# A nanobody against a Brevundimonas glyoxalase superfamily protein

The target is a glyoxalase superfamily protein from Brevundimonas aveniformis, possibly a single domain of it.

Target sequence: MTDWYARPIFAVADVPVALAYYVDRLGFTCDWSFDEAGVTFVAQVSRAGCEIILGSQWPDRNGQSTLFVSLDLPVLEALRDELETRKVDIEAGWWGYDLMIVADPDGNRLYFPYPNAEVVEAS

The binder is a nanobody with this starting sequence: QVQLVESGGGLVQPGGSLRLSCVASGFTDSRYYDNWFRQAPGKEREFVAGVSSSGSYTYYADSVKGRFTVSRDDAKNTVYLQMNSLKPEDTGVYYCKRLVLKTFKSLWGQGTQVTVSS

The predicted pose of the binder on its target:
Amino acid sequence: MTDWYARPIFAVADVPVALAYYVDRLGFTCDWSFDEAGVTFVAQVSRAGCEIILGSQWPDRNGQSTLFVSLDLPVLEALRDELETRKVDIEAGWWGYDLMIVADPDGNRLYFPYPNAEVVEAS
Amino acid sequence: QVQLVESGGGLVQPGGSLRLSCVASGFTDSRYYDNWFRQAPGKEREFVAGVSSSGSYTYYADSVKGRFTVSRDDAKNTVYLQMNSLKPEDTGVYYCKRLVLKTFKSLWGQGTQVTVSS
């Protein structure tokens, strides 16, 4: 247990659709969900301690979130191979690191930096 | 045509040494990661060591730290894995893999057999 506990909220147009994407394509698990009038409007997904809340209550904010997820090289390589097997599109990016970028159906992005001694040594 | 070719495997006694080579050809990209993996009989393929294209960043699995060294010779387009103090547990087929960072596509070599047995 940490002193602070934080979870990002990703705005999505359709929680069931986003939930299926995170679970079936990105290998997350659904932790819980809530329905209103038979429609799921919020859910939490998690994978290896990365927890994300998916919500449809803010349509003006759909697809605008970015999450920076740092992994050790073996875990990064295993994830990359898994995403290729599941036919997940990977974008290449740069933000002081070479980034493996994965977008959900709404355009929310997960950034997975590949380590580089030049950037890592800045501290 | 791009390819990776491993060599240098063989039979060695416990405590011995081997140096594996991975020769890369046909690649034009300037940024990549070269990794070594191994697969023991009946086990899943596991990460052993990795090196960035500049050579400035390396990473080792805990099971090989202090015994294995990954390095590169850019003039020969070759990645090396120096394996010292070999144990029976190091037995397996060793593969090199190159990840091209511009596309996040990877290529595997064919593998080279390493057997550590008395």

The site spans a helix bearing L73, P74, E77, R80, D81 and E84, a strand region with A92, D98 and L99, loop residues I90, Y114 and P115, and an acidic tail with E118 and E121. Both chains are numbered sequentially, without an antibody numbering scheme.

All structures and binding effects here are computed, not measured. Each mutant is built on and compared with the current lead, initially the starting nanobody.

## CDR3 and the target's strands

Is F104Y expected to increase the binder's affinity for the target?

No; little change is expected, and the starting design stays. In CDR3, F104 packs against the target's I90, A92, L99, M100 and Y114, while its backbone hydrogen-bonds to R80. Tyrosine keeps all this and adds hydrogen bonds to the backbone of target L99 and M100. These may only repay the cost of taking the hydroxyl out of water.

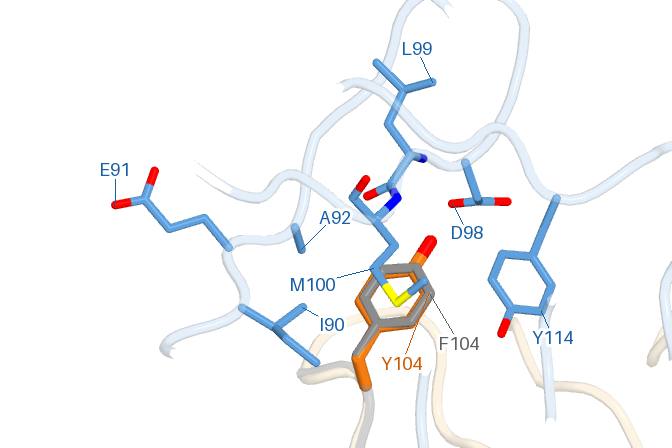
F104Y near target I90, A92, L99, M100 and Y114, with the old side chain gray, the new one orange and target residues blue. In every panel, a dashed line is a polar contact in that particular model; the discussion ignores those that don't recur across predictions.

What is the predicted binding consequence of L101F+F104Q?

Improvement. This mutant becomes the current lead. At CDR3 position 101, phenylalanine keeps leucine's contacts with target D98 and Y114 and also reaches target L99. Q104 gives up target L99, M100 and Y114, lies along I90, E91 and A92, and hydrogen-bonds to R80 through its side chain. The binder's K97 also no longer sits close to the like-charged R80. The two replacements may divide the surface well, but this comparison cannot apportion the credit.

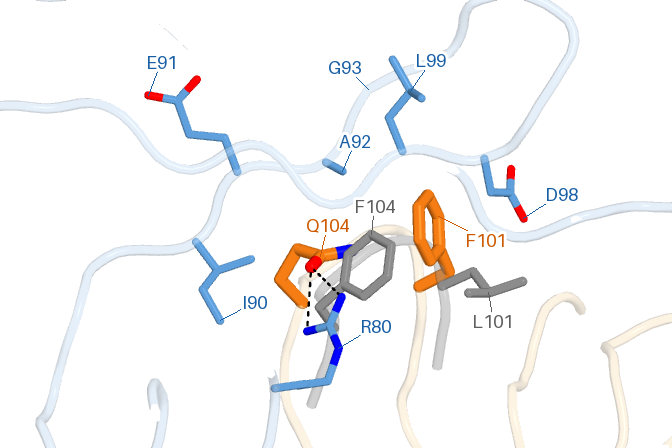
L101F+F104Q with target R80, I90, E91, A92, D98 and L99.

What's the predicted binding outcome of F101I+Q104F?

A large reduction, so the current lead stays. I101 retains only target D98, losing L99 and Y114. F104 recovers its original packing but bonds to R80 through its backbone instead, and binder K97 is near R80 again. Restored packing at 104 apparently cannot offset these changes, though either replacement could be responsible.

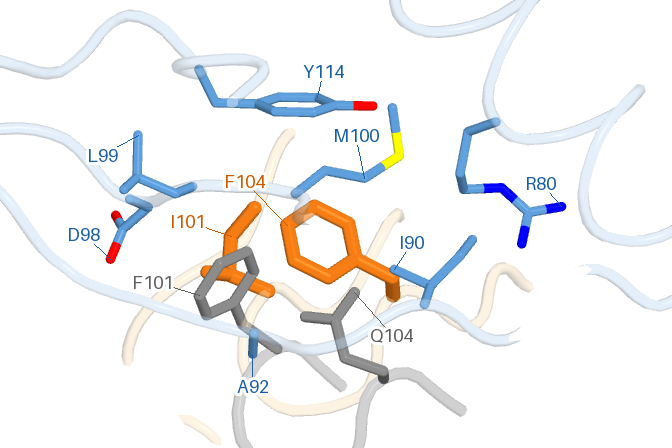
F101I+Q104F with target R80, I90, A92, D98, L99 and Y114.

## CDR2 and the acidic tail

Assume S56R is introduced. Is binding predicted to drop?

No, it's predicted to rise, and S56R joins L101F+F104Q in the current lead. In CDR2, S56 rests against target E118, whereas arginine only grazes E121, and binder K97 comes close to R80 again. These contacts do not explain the gain. Longer-range attraction between arginine and the acidic tail is one possibility.

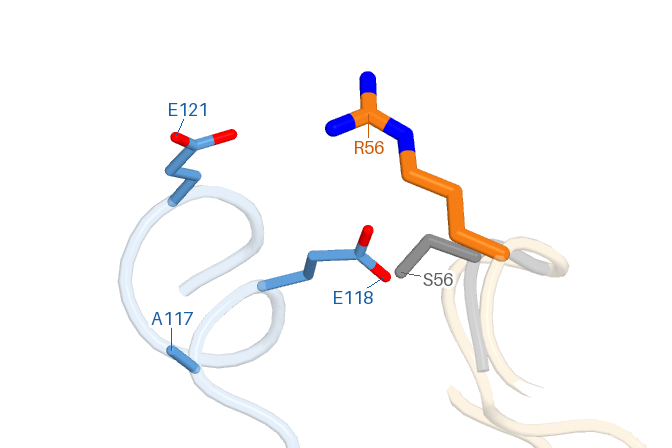
S56R beside target A117, E118 and E121.

## Along the target's helix

Imagine a binder that differs from the current lead only by Y59L+S106D. How would its predicted affinity compare?

It would be far lower, and the pair is discarded. In the current lead, Y59 of CDR2 covers target L73, P74 and E77 and hydrogen-bonds to E77, while S106 of CDR3 hydrogen-bonds to E84. The mutant has no reliable modelled pose. Leucine cannot make tyrosine's hydrogen bond, and aspartate would bring a negative charge toward E84, so either could be harmful.

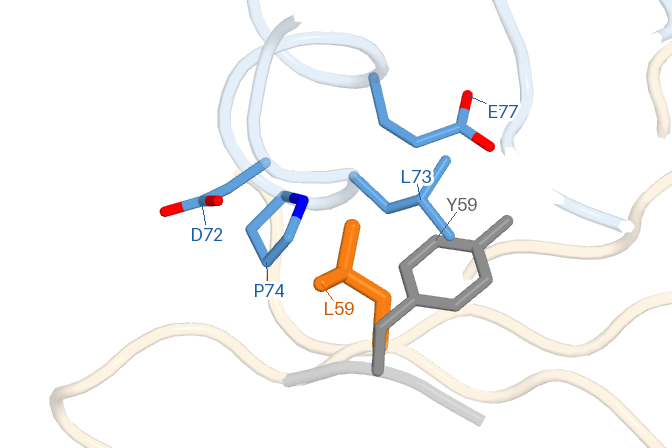
Y59L laid onto the current lead's pose, beside target D72, L73, P74 and E77.

Is S53A+L99V expected to strengthen binding?

No; a decrease is expected, and neither replacement is kept. CDR2 position 53 has no steady target contact as serine or alanine, and the binder's CDR3 residue 99 packs against R80 as leucine or valine. The differences lie elsewhere: binder Y33 loses its hydrogen bond to D98, and Y59 loses its hold on E77. New packing by binder Y33 and F47 on L73, and F37 on E77, does not seem to compensate.

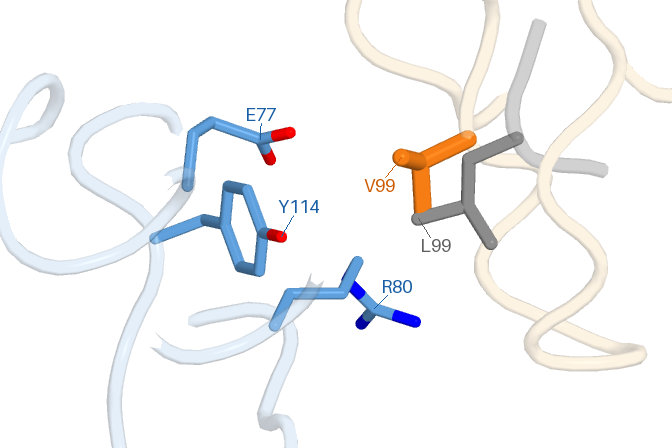
The binder's L99V beside target E77, R80 and Y114.

## CDR2 at the edge of the site

What verdict describes the predicted effect of R56H+Y57N on binding?

Decline. The current lead is retained. H56 brushes target E118 where arginine brushed E121, and histidine is mostly uncharged at neutral pH. Y57 packs against target L73 and P115, while the smaller, polar N57 only skims P115 and A117. Lost charge, lost hydrophobic cover or both could account for the result.

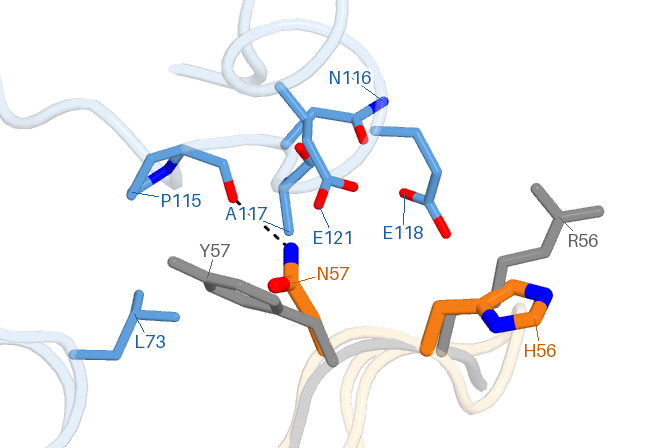
R56H+Y57N with target L73, P115, A117, E118 and E121.

What's the expected binding outcome of Y57F?

No meaningful shift, so tyrosine stays. Phenylalanine keeps the packing against target L73 but loses P115. This suggests that the hydroxyl and the P115 contact add little as long as a ring still covers L73.

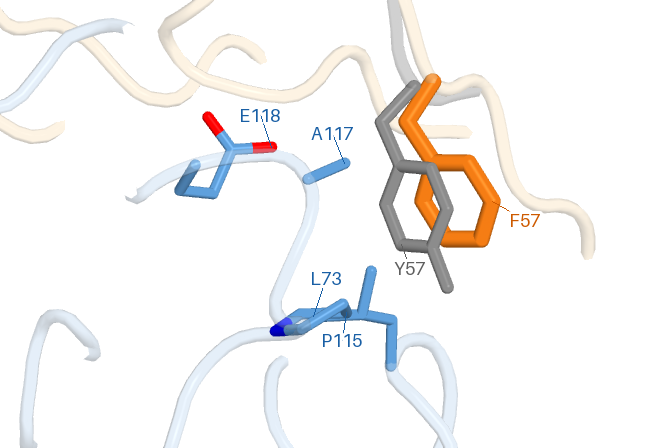
Y57F beside target L73, P115, A117 and E118.

## CDR1 and CDR2 around D98 and E118

Suppose Y33F is introduced. Is binding predicted to fall?

Yes, it's predicted to fall sharply, and the replacement is rejected. In the current lead, Y33 of CDR1 packs against target D98 and Y114 and hydrogen-bonds to D98. With phenylalanine, no dependable pose emerges. Only the hydroxyl has been removed, so its bond to the carboxylate probably helps seat the binder.

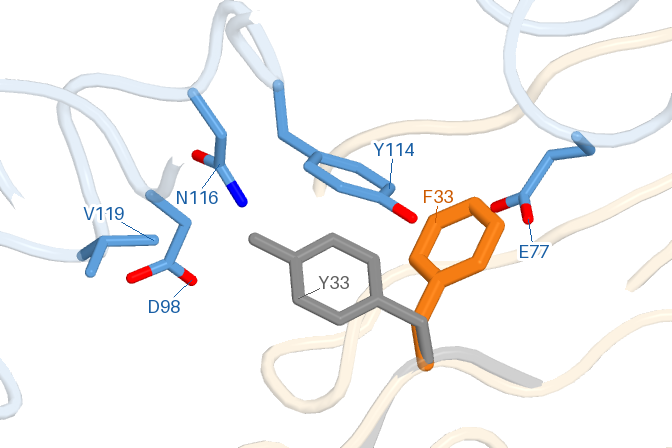
Y33F laid onto the current lead's pose, near target D98, Y114 and N116.

If S54R is the only difference from the current lead, how does the predicted affinity compare?

It is roughly unchanged, and serine stays. S54 in CDR2 hydrogen-bonds to target E118, while arginine finds no steady partner. That bond may be worth little, or general attraction to the acidic surface may offset its loss. Adding a positive charge nearby does not guarantee a gain.

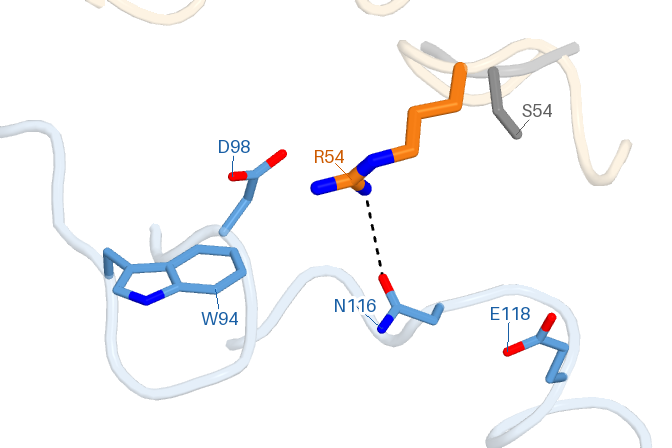
S54R near target W94, D98, N116 and E118.

Is R31N expected to raise affinity?

No; a large decrease is expected, so arginine is kept. R31 in CDR1 forms a salt bridge with target D98. Asparagine still hydrogen-bonds to D98, but it is shorter and neutral. The charge pairing therefore seems to supply something that a hydrogen bond alone cannot.

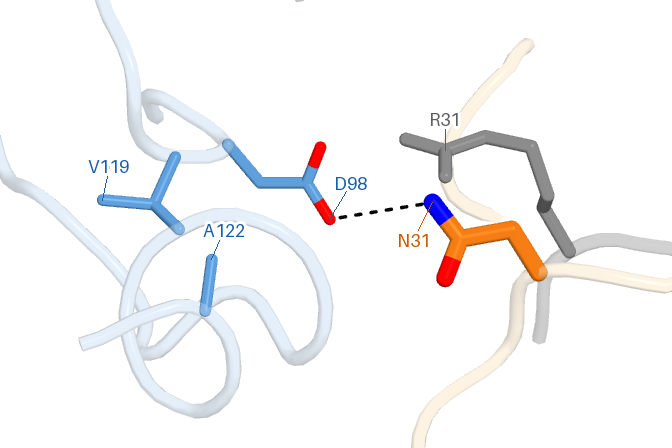
R31N with target D98, V119 and A122.

## CDR3 beside R80

What is the predicted binding consequence of Q104F on its own?

Decline, and a steep one. Glutamine stays. Q104 hydrogen-bonds to target R80 and lies against I90, E91 and A92, whereas the mutant cannot be placed with confidence. Although phenylalanine is the starting residue, glutamine is favored alongside binder F101 and R56. With F101 already covering target L99 and Y114, a polar partner for R80 may be more useful than a second ring.

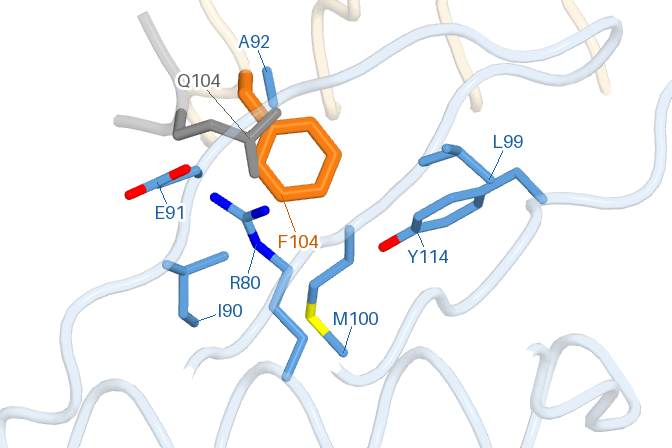
Q104F with target R80, I90, E91, A92, L99 and Y114.

What's the predicted binding outcome of R56S+Q104F?

A reduction, which leaves the current lead in place. This mutant is the starting design with only L101F. S56 barely reaches target A117, and F104 regains its original contacts, but the pose shifts. Binder Y33 trades its hydrogen bond to D98 for one to the P115 backbone, and framework residues F37 and R45 lose contact with target D81. The contacts do not show why this pair is penalized less than Q104F alone.

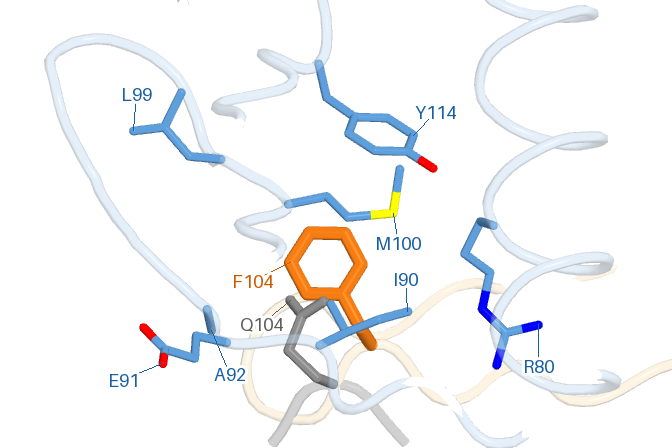
Q104F from the R56S+Q104F mutant, with target R80, I90, A92, L99, M100 and Y114.

## Binder positions 59 and 99 around E77

Assume Y59W+L99H is introduced. Is binding predicted to weaken?

Yes, it's predicted to weaken greatly, and the pair is set aside. W59 still covers target L73, P74 and E77 but lacks tyrosine's hydrogen bond to E77. Binder H99 keeps the packing against R80, adds E77 and Y114, and makes its own hydrogen bond to E77. More contacts do not help here. The lost tyrosine bond or the burial of a polar histidine may be the cost.

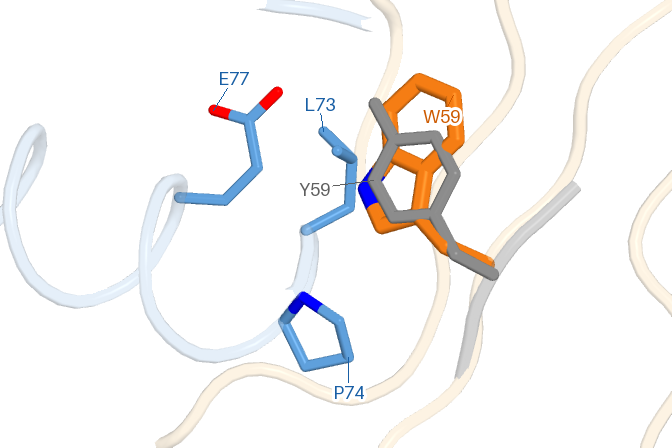
Y59W from the Y59W+L99H mutant, beside target L73, P74 and E77.

Picture a binder that differs from the current lead only by Y59E+L99S. How would its predicted affinity compare?

It would be far lower, with no trustworthy pose, and the mutant is not kept. Glutamate replaces the ring that covers target L73 and P74, and would probably repel E77. Serine removes most of the side chain that the binder's L99 rests against R80. Both are plausible liabilities, but their effects cannot be separated.

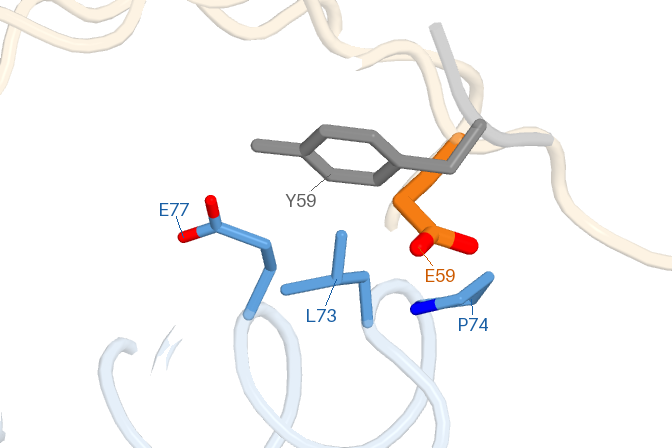
Y59E laid onto the current lead's pose, beside target L73, P74 and E77.

## What this target wants from a binder

The best design carries S56R+L101F+F104Q. It has a confidently modelled interface and is predicted to bind far better than the starting nanobody.

Final sequence: QVQLVESGGGLVQPGGSLRLSCVASGFTDSRYYDNWFRQAPGKEREFVAGVSSSGRYTYYADSVKGRFTVSRDDAKNTVYLQMNSLKPEDTGVYYCKRLVFKTQKSLWGQGTQVTVSS

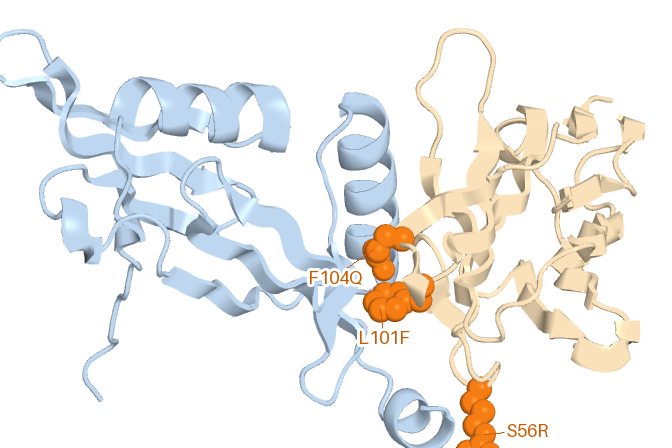
The whole final complex, with the target pale blue, the binder pale orange and the side chains changed by S56R+L101F+F104Q as orange spheres.

The predictions most clearly favor two partners for target D98: a positive side chain at binder position 31 and a hydroxyl-bearing ring at 33. In CDR3, they favor glutamine at 104 to hydrogen-bond with R80, together with phenylalanine at 101 over target D98, L99 and Y114, although F101 is never changed alone. Arginine is preferred at 56, near the acidic tail. Position 57 accepts either tyrosine or phenylalanine against L73, and 54 tolerates serine or arginine.

Along the target's helix, the predictions favor keeping binder Y59 against L73, P74 and E77, binder L99 against R80, and S106 beside E84, though this evidence comes only from paired replacements. Binder N35 also bonds to E77, and framework residues F37, R45, F47 and W108 complete the helix contacts, but none of these is varied.

The predictions argue against removing the charge at 31 or the hydroxyl at 33, returning phenylalanine to 104 in this design, and probably placing acidic side chains opposite E77 or E84. Extra contacts alone are a poor guide to predicted affinity on this surface.